The target was the mammalian guanine nucleotide exchange factor MSS4.

Target sequence: MEPCELQNELVSAEGRNRKAVLCQRCGSRVLQPGTALFSRRQLFLPSMRKKPDLVDGSNPDGDVLEEHWLVNDMFIFENVGFTKDVGNVKFLVCADCEIGPIGWHCLDDKNSFYVALERVSHE

Starting nanobody, numbered sequentially along the chain: QLQLVESGGGLVQAGGSLRLSCTASGSANMMGWFRQGPGKEREFVAYIKVISGSTYYADSVKGRFTISRDNAKNTLYLQMNSLKSEDTAVYYCAAKIFRRGRIRSVWGKGTRVTVSS

Here is the predicted structure of the unmutated complex.
Amino acid sequence: MEPCELQNELVSAEGRNRKAVLCQRCGSRVLQPGTALFSRRQLFLPSMRKKPDLVDGSNPDGDVLEEHWLVNDMFIFENVGFTKDVGNVKFLVCADCEIGPIGWHCLDDKNSFYVALERVSHE
Amino acid sequence: QLQLVESGGGLVQAGGSLRLSCTASGSANMMGWFRQGPGKEREFVAYIKVISGSTYYADSVKGRFTISRDNAKNTLYLQMNSLKSEDTAVYYCAAKIFRRGRIRSVWGKGTRVTVSS
């Protein structure tokens, strides 16, 4: 599937998620349809694992991911957990099964929360 | 366990008004309304932050709907004016709780609103 075709299926004309956003492991709902904005930004997320314990100076393998659901208030999420601070960043995990990181948040930018499209399911 | 009970749904003519209520049995950080129309996905309508009173609205309802809260009664309201047939849906009250680094949502059972033409 071409990236443009995937964006059209997942992203509305207003740039919002057409579908619910779900945890890939347990299916827990992370975001309701229409609650986030599509955003392109290069963010490093460590490799997915259960109960990630991420600290400064322990930066394992991961991916630089470019496509994210941007959320401007943490209370928009249905079920999400936040890791301990890693420098000026917190990572997001599934609140139910604790797999992650599924997302990224800069502490200096209080109203910006990113969930990586590749780390979640859409239904 | 936090419980949410919606009321105030019913049948109303297009152009009319209706007020929904949601009584909460406990505290939350944010409360709001979602709706699900026939054959549609559940969609965001409005939220209010409990402490600050800040409000947020979906584009489709801005200017027509007003969310508010009565702290003394622990009750959330949705005033719906200039109703259209596309507002026909089951309306759900939701509450958001942040504890121990986690966001959790609690949902009511819903109240049905039907807008007749």

All structures and binding changes described here came from computational prediction, and none was measured.

Design 1 made the binder mutations R99I/I103L, which were expected to hurt binding relative to the start. Position 99 had no stable contact with either side chain. L103 kept the backbone hydrogen bond to target V80 and still rested on M74, F75 and F77, but no longer packed against V80. Binder K96, F98 and S105 also gave up contacts, so the cost may have been spread along the loop. The starting nanobody remained the current lead.

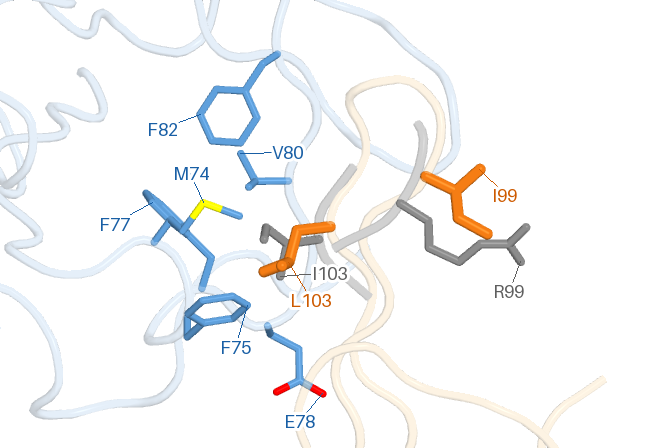
I103L and R99I with target M74, F75, F77 and V80, showing old side chains in gray, new ones in orange and target residues in blue. The close-ups each come from a single predicted structure, whose polar contacts are dashed; the text follows the consensus of the predictions, so the two can differ.

Design 2, I103L/R104H, was expected to help and became the current lead. H104 replaced the salt bridge to target D96 with a hydrogen bond and lay against N79 as well as A95, while L103 packed against target M74 and F77. Binder F34 and F44 reached target F75, F44 also met I76, and binder K49 lost its salt bridge to target D73. Since I103L had also appeared in design 1, the histidine seemed the likelier source of the gain, though it was not tested alone.

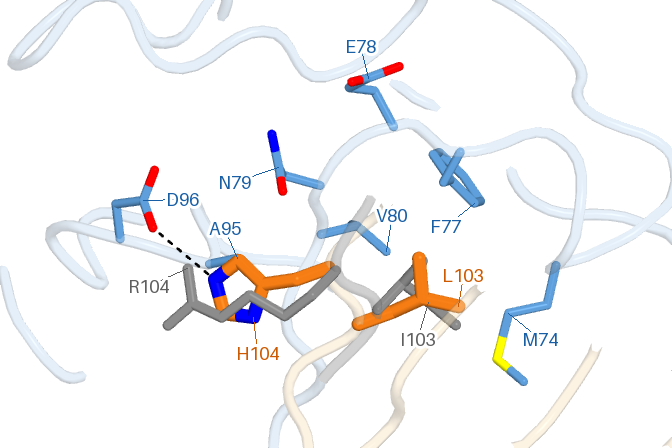
I103L and R104H beside target M74, F77, N79, A95 and D96.

In design 3, M30D/G32M/H104Y was expected to hurt badly, and the current lead was kept. The binder could not be placed reliably, leaving only the old contacts as clues. M30 had rested on target M74 and F75, G32 had grazed F75, and H104 had hydrogen-bonded to target D96. A charge beside hydrophobic residues, or extra bulk at either other site, could have been responsible.

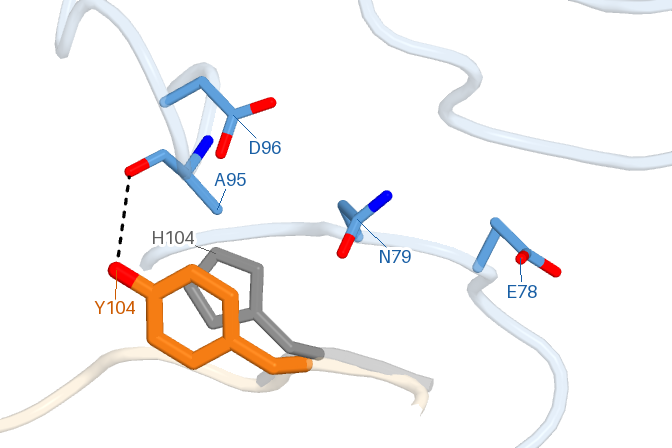
H104Y with target E78, N79, A95 and D96.

R102N/L103I/S105R, design 4, was expected to do serious harm and was dropped. No dependable complex emerged. The mutations removed the arginine that paired with target E98, reshaped the side chain on target M74 and F77, and enlarged the serine that hydrogen-bonded to the target backbone at F77 and E78. Arginine may have been too large for that close approach.

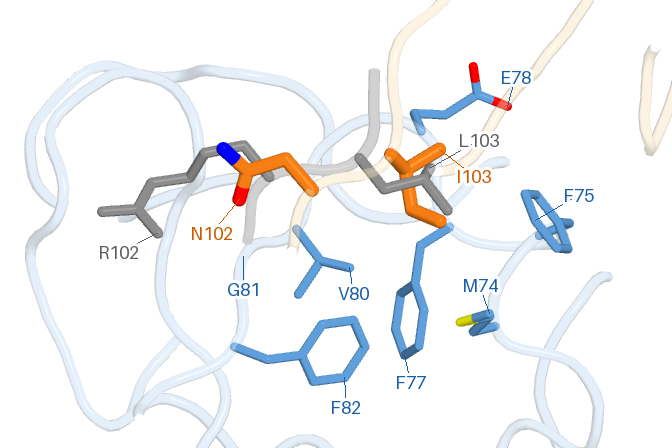
L103I and R102N near target M74, F77, V80 and G81.

Design 5 tried G32S/S105M and was expected to hurt severely, so the current lead stood. Its binding geometry was too uncertain to read. Methionine lacks the hydroxyl that S105 offered to the target backbone, and serine at binder position 32 added a side chain close to target F75. Both sites may have needed their small residues, but the effects could not be separated.

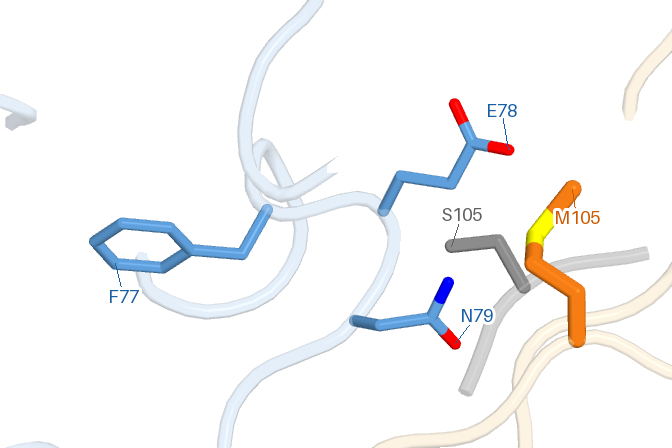
S105M next to target F77, E78 and N79.

With G101S/R102L, design 6 was expected to help, and it took over as the current lead. S101 preserved the backbone hydrogen bond to target F82. L102 stayed against target E98 without the arginine's salt bridge, and binder H104 gained a hydrogen bond to the backbone of target A95. An exposed salt bridge may be worth little when water can satisfy both charges, and replacing glycine may have steadied the loop.

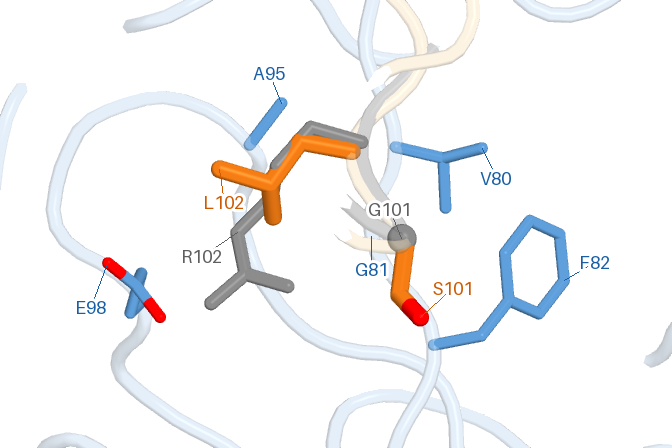
R102L and G101S alongside target G81, F82, A95 and E98.

Design 7, S101G/L103I/H104R, restored three starting residues and was expected to hurt considerably. G101 and I103 retained their backbone hydrogen bonds, with I103 exchanging its packing on target V80 for F75 and F82. R104 recovered the salt bridge to target D96, while binder L102 moved from target E98 to A95. These contacts did not explain so large a setback, and none of the reversions was kept.

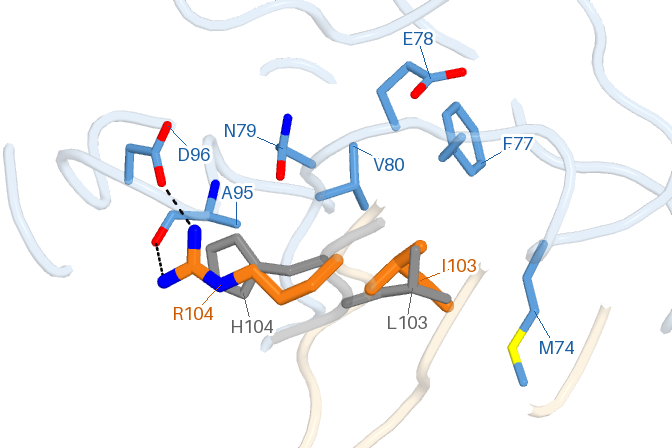
L103I and H104R among target M74, F77, V80, A95 and D96.

The mutations of design 8, G32D/L103F, were expected to hurt greatly and were set aside. The prediction gave no trustworthy placement for the binder. L103 had fitted among target M74, F77 and V80, where a rigid phenyl ring might not have had room. Aspartate at binder position 32 would also have brought a charge near target F75.

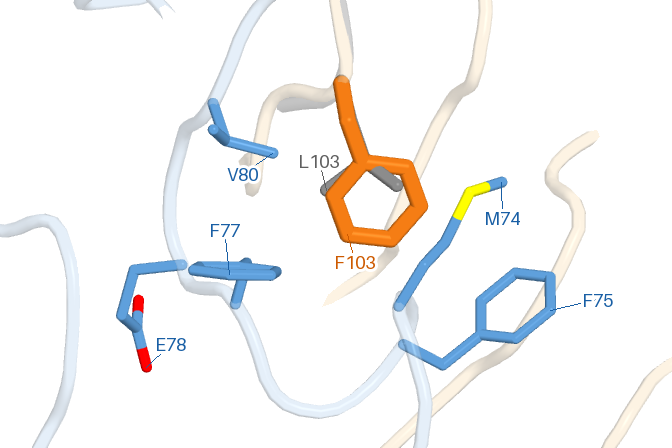
L103F with target M74, F75, F77 and V80.

Design 9 carried Y47M/L102N and was expected to hurt substantially, leaving the current lead unchanged. Y47 had hydrogen-bonded to target D73 and packed against D73 and F75, whereas methionine only brushed F75. N102 touched target A95 in place of E98. Binder F34 and F44 also came away from target F75, which suggested a weakened aromatic surface that the returning salt bridge from binder K49 to target D73 could not offset.

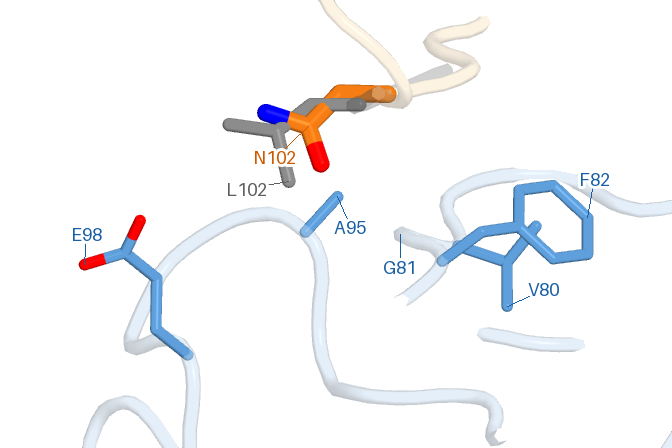
L102N near target G81, A95 and E98.

For design 10, A94R/L102M was expected to hurt markedly and was not retained. R94 formed a salt bridge with target E78, where alanine had only skimmed F75, and M102 extended beyond target E98 to G81, V93 and A95. However, binder F34 and F44 lost target F75, and binder E41 lost target P33. Accommodating the longer side chains may have cost more valuable packing elsewhere.

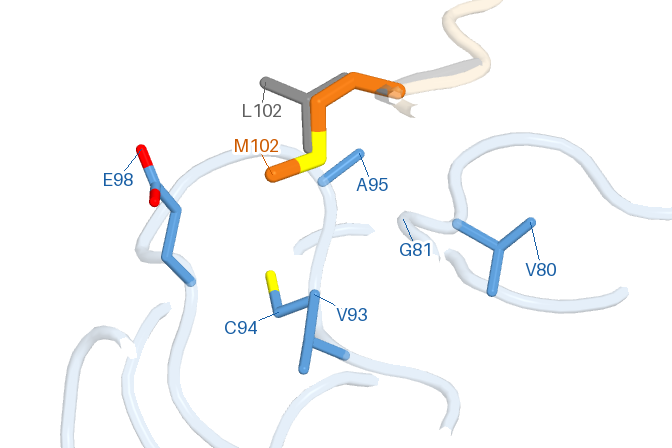
L102M beside target G81, V93, A95 and E98.

Design 11 combined Y47S/L102R/L103G, a set expected to hurt heavily, and the current lead held. S47 still contacted target D73 and F75, and R102 regained the salt bridge to target E98. G103 kept its backbone hydrogen bond to target V80 but had no side chain to cover M74, F77 and V80. That vacated hydrophobic site was a plausible cause, although binder K96 also lost its hydrogen bond to the backbone of target F75.

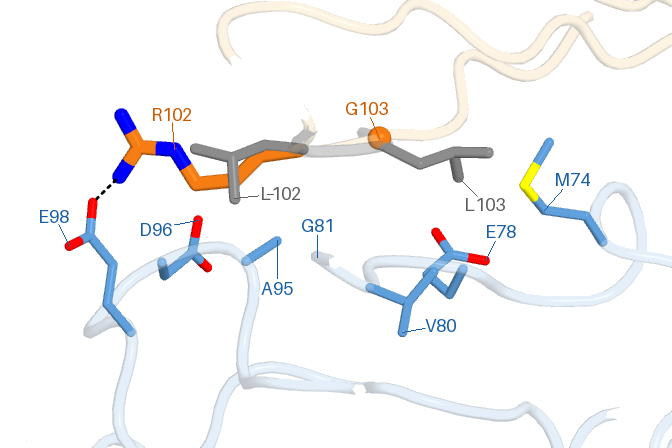
L103G and L102R with target M74, V80, A95 and E98.

L102R/H104R in design 12 was expected to hurt sharply and was discarded. The arginines formed salt bridges with target E98 and D96, where leucine had simply packed and histidine had hydrogen-bonded. Meanwhile binder F34 and F44 left target F75, and F44 left I76. As in design 10, new charge pairs coincided with lost aromatic packing, suggesting that the packing mattered more.

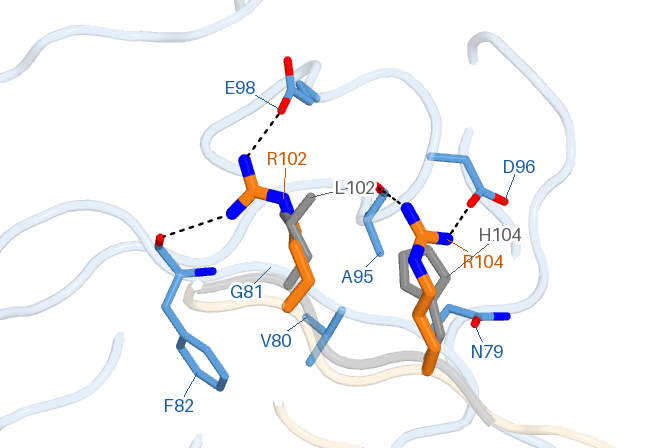
L102R and H104R near target A95, D96 and E98.

Design 13, N29D/F98I/S101D, was expected to help and was carried forward as the current lead. I98 packed against target M74, whereas phenylalanine had leaned on F82. D101 now lay against target F82 while preserving the backbone hydrogen bond to it, and D29, like the asparagine before it, had no lasting contact. The loop may have covered this hydrophobic stretch better, but no single mutation could be credited.

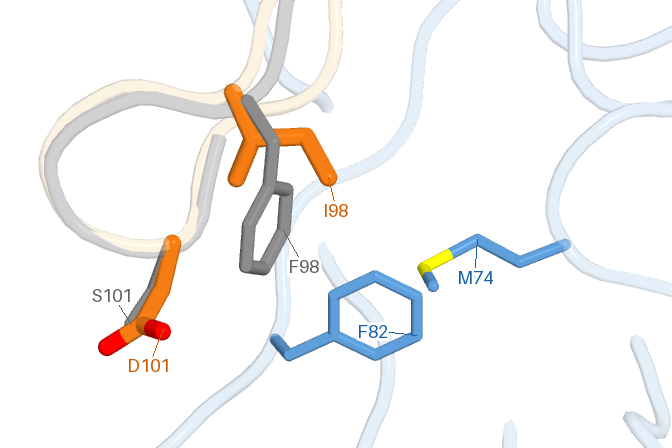
S101D and F98I with target M74 and F82.

In design 14, K96M/D101L was expected to hurt a great deal, so it went no further. L101 made the same contacts with target F82 as aspartate had. M96 packed against target M74, F75 and F77 but could not reproduce the lysine's hydrogen bonds to the backbone of F75 and F77. Leaving those carbonyls without a donor probably contributed, along with the lost packing of binder F34 and F44 on target I76.

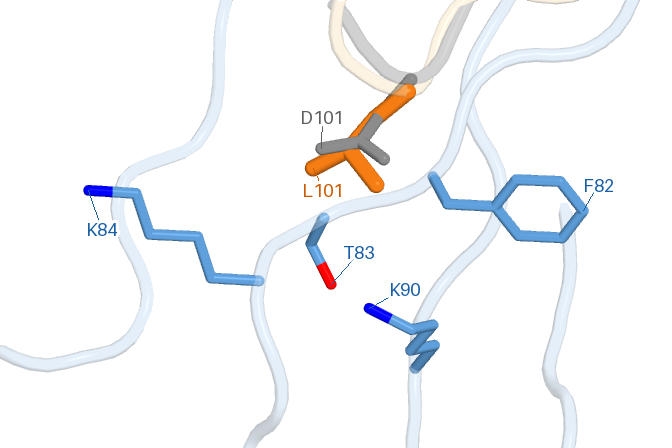
D101L beside target F82, T83, K84 and K90.

Design 15 introduced Y56N/S105Y, which was expected to hurt severely, and the current lead stayed. No reliable bound arrangement was found. Y56 had been only at the fringe of target D73, while S105 had sat tightly against the target backbone at F77 and E78. Crowding at binder position 105 was the more likely explanation, consistent with designs 4 and 5.

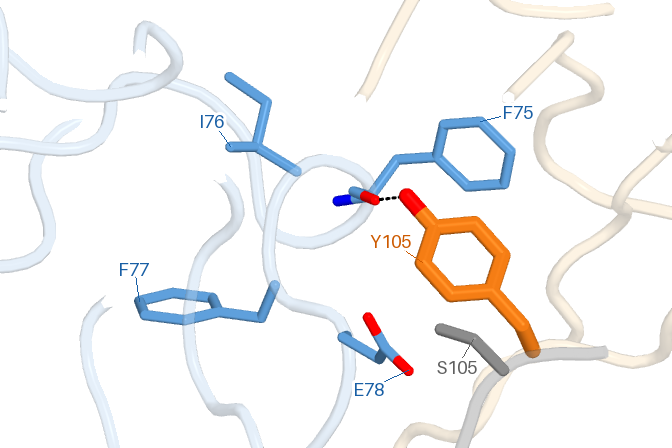
S105Y near target F75, I76, F77 and E78.

K96W/L103I, design 16, was expected to hurt badly and was rejected. W96 still touched target F75 but made none of the lysine's hydrogen bonds. I103 retained only target M74, losing even the backbone hydrogen bond to V80. The whole binder shifted, and its F44 left target F75 and I76, perhaps because the bulky indole could not fit where lysine had.

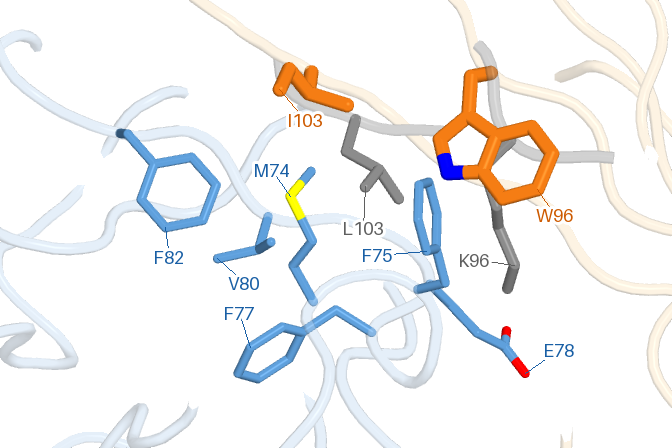
L103I and K96W among target M74, F75, F77 and V80.

Design 17, Y56F/L102H, was expected to hurt and did not replace the current lead. F56 had no stable contact, where tyrosine had grazed target D73. H102 went well beyond the leucine's packing on target E98, hydrogen-bonding to K51, E98 and the backbone of A95. Yet binder I98 lost target M74 and binder L103 stopped packing on target V80, so the polar gains may have come at the expense of hydrophobic fit.

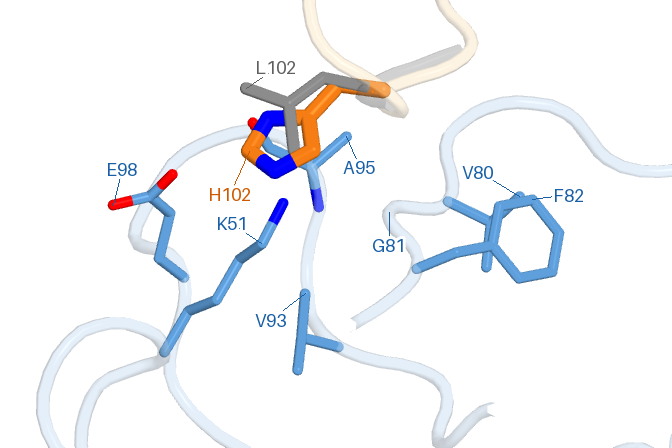
L102H with target K51, G81, A95 and E98.

Design 18 paired Y56N/H104Y and was expected to hurt strongly, so neither mutation was adopted. N56 turned a marginal contact with target D73 into a hydrogen bond. Y104 stayed on target A95 and bonded to its backbone, but lost the histidine's hydrogen bond to D96 and its packing on N79. Binder L102 also left target E98. The larger ring seemed a poorer match for this site.

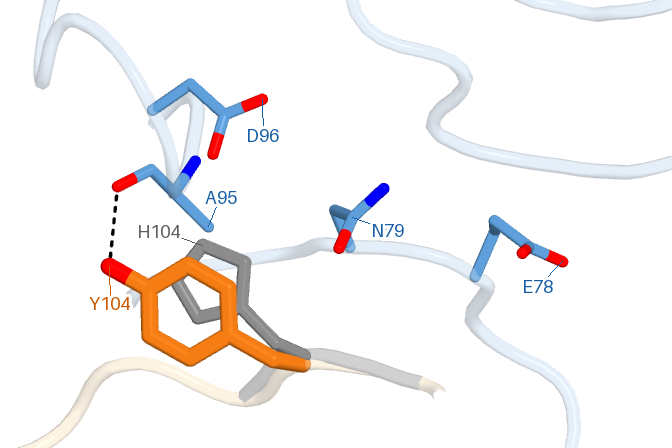
H104Y alongside target N79, A95 and D96.

Design 13 was the best overall, differing from the start by N29D/F98I/G101D/R102L/I103L/R104H. Together these mutations were expected to help greatly, and the interface was predicted with confidence.

Final sequence: QLQLVESGGGLVQAGGSLRLSCTASGSADMMGWFRQGPGKEREFVAYIKVISGSTYYADSVKGRFTISRDNAKNTLYLQMNSLKSEDTAVYYCAAKIIRRDLLHSVWGKGTRVTVSS

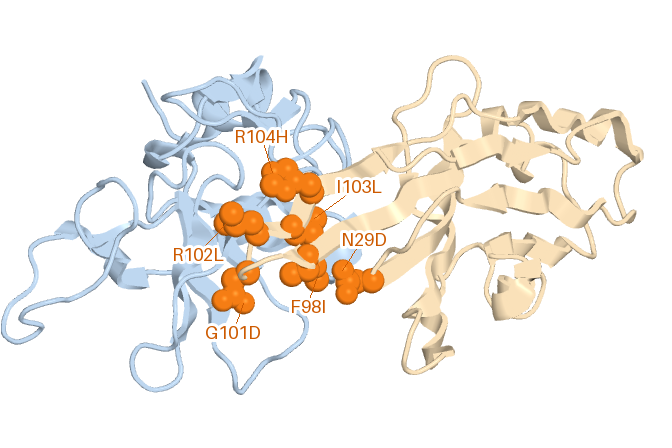
The whole final complex, with the target in pale blue, the binder in pale orange and side chains that differ from the start as orange spheres.

The predictions favored a binder that paired its backbone at positions 101, 103 and 105 with target F82, V80 and E78 while covering the neighboring hydrophobic patch. Binder I98 and L103 covered target M74, with L103 also reaching F77 and V80. Binder M30, F34, F44 and Y47 gathered around target F75, and binder W107 held target E78. The preferred polar residues were lysine at 96 and a small serine at 105, both bonding to the target backbone, and histidine at 104 facing target D96. Leucine at 102 and aspartate at 101 completed the best loop, although all these preferences were inferred from mutations made in combination.

The predictions argued against enlarging binder G32 or S105, replacing K96 with a hydrophobic residue, or exchanging L103 for glycine, phenylalanine or isoleucine. They also gave little reason to match the target's acidic residues with arginines at binder positions 94, 102 or 104. Designs that gained salt bridges or hydrogen bonds repeatedly fared worse when they gave up packing on the target's hydrophobic patch.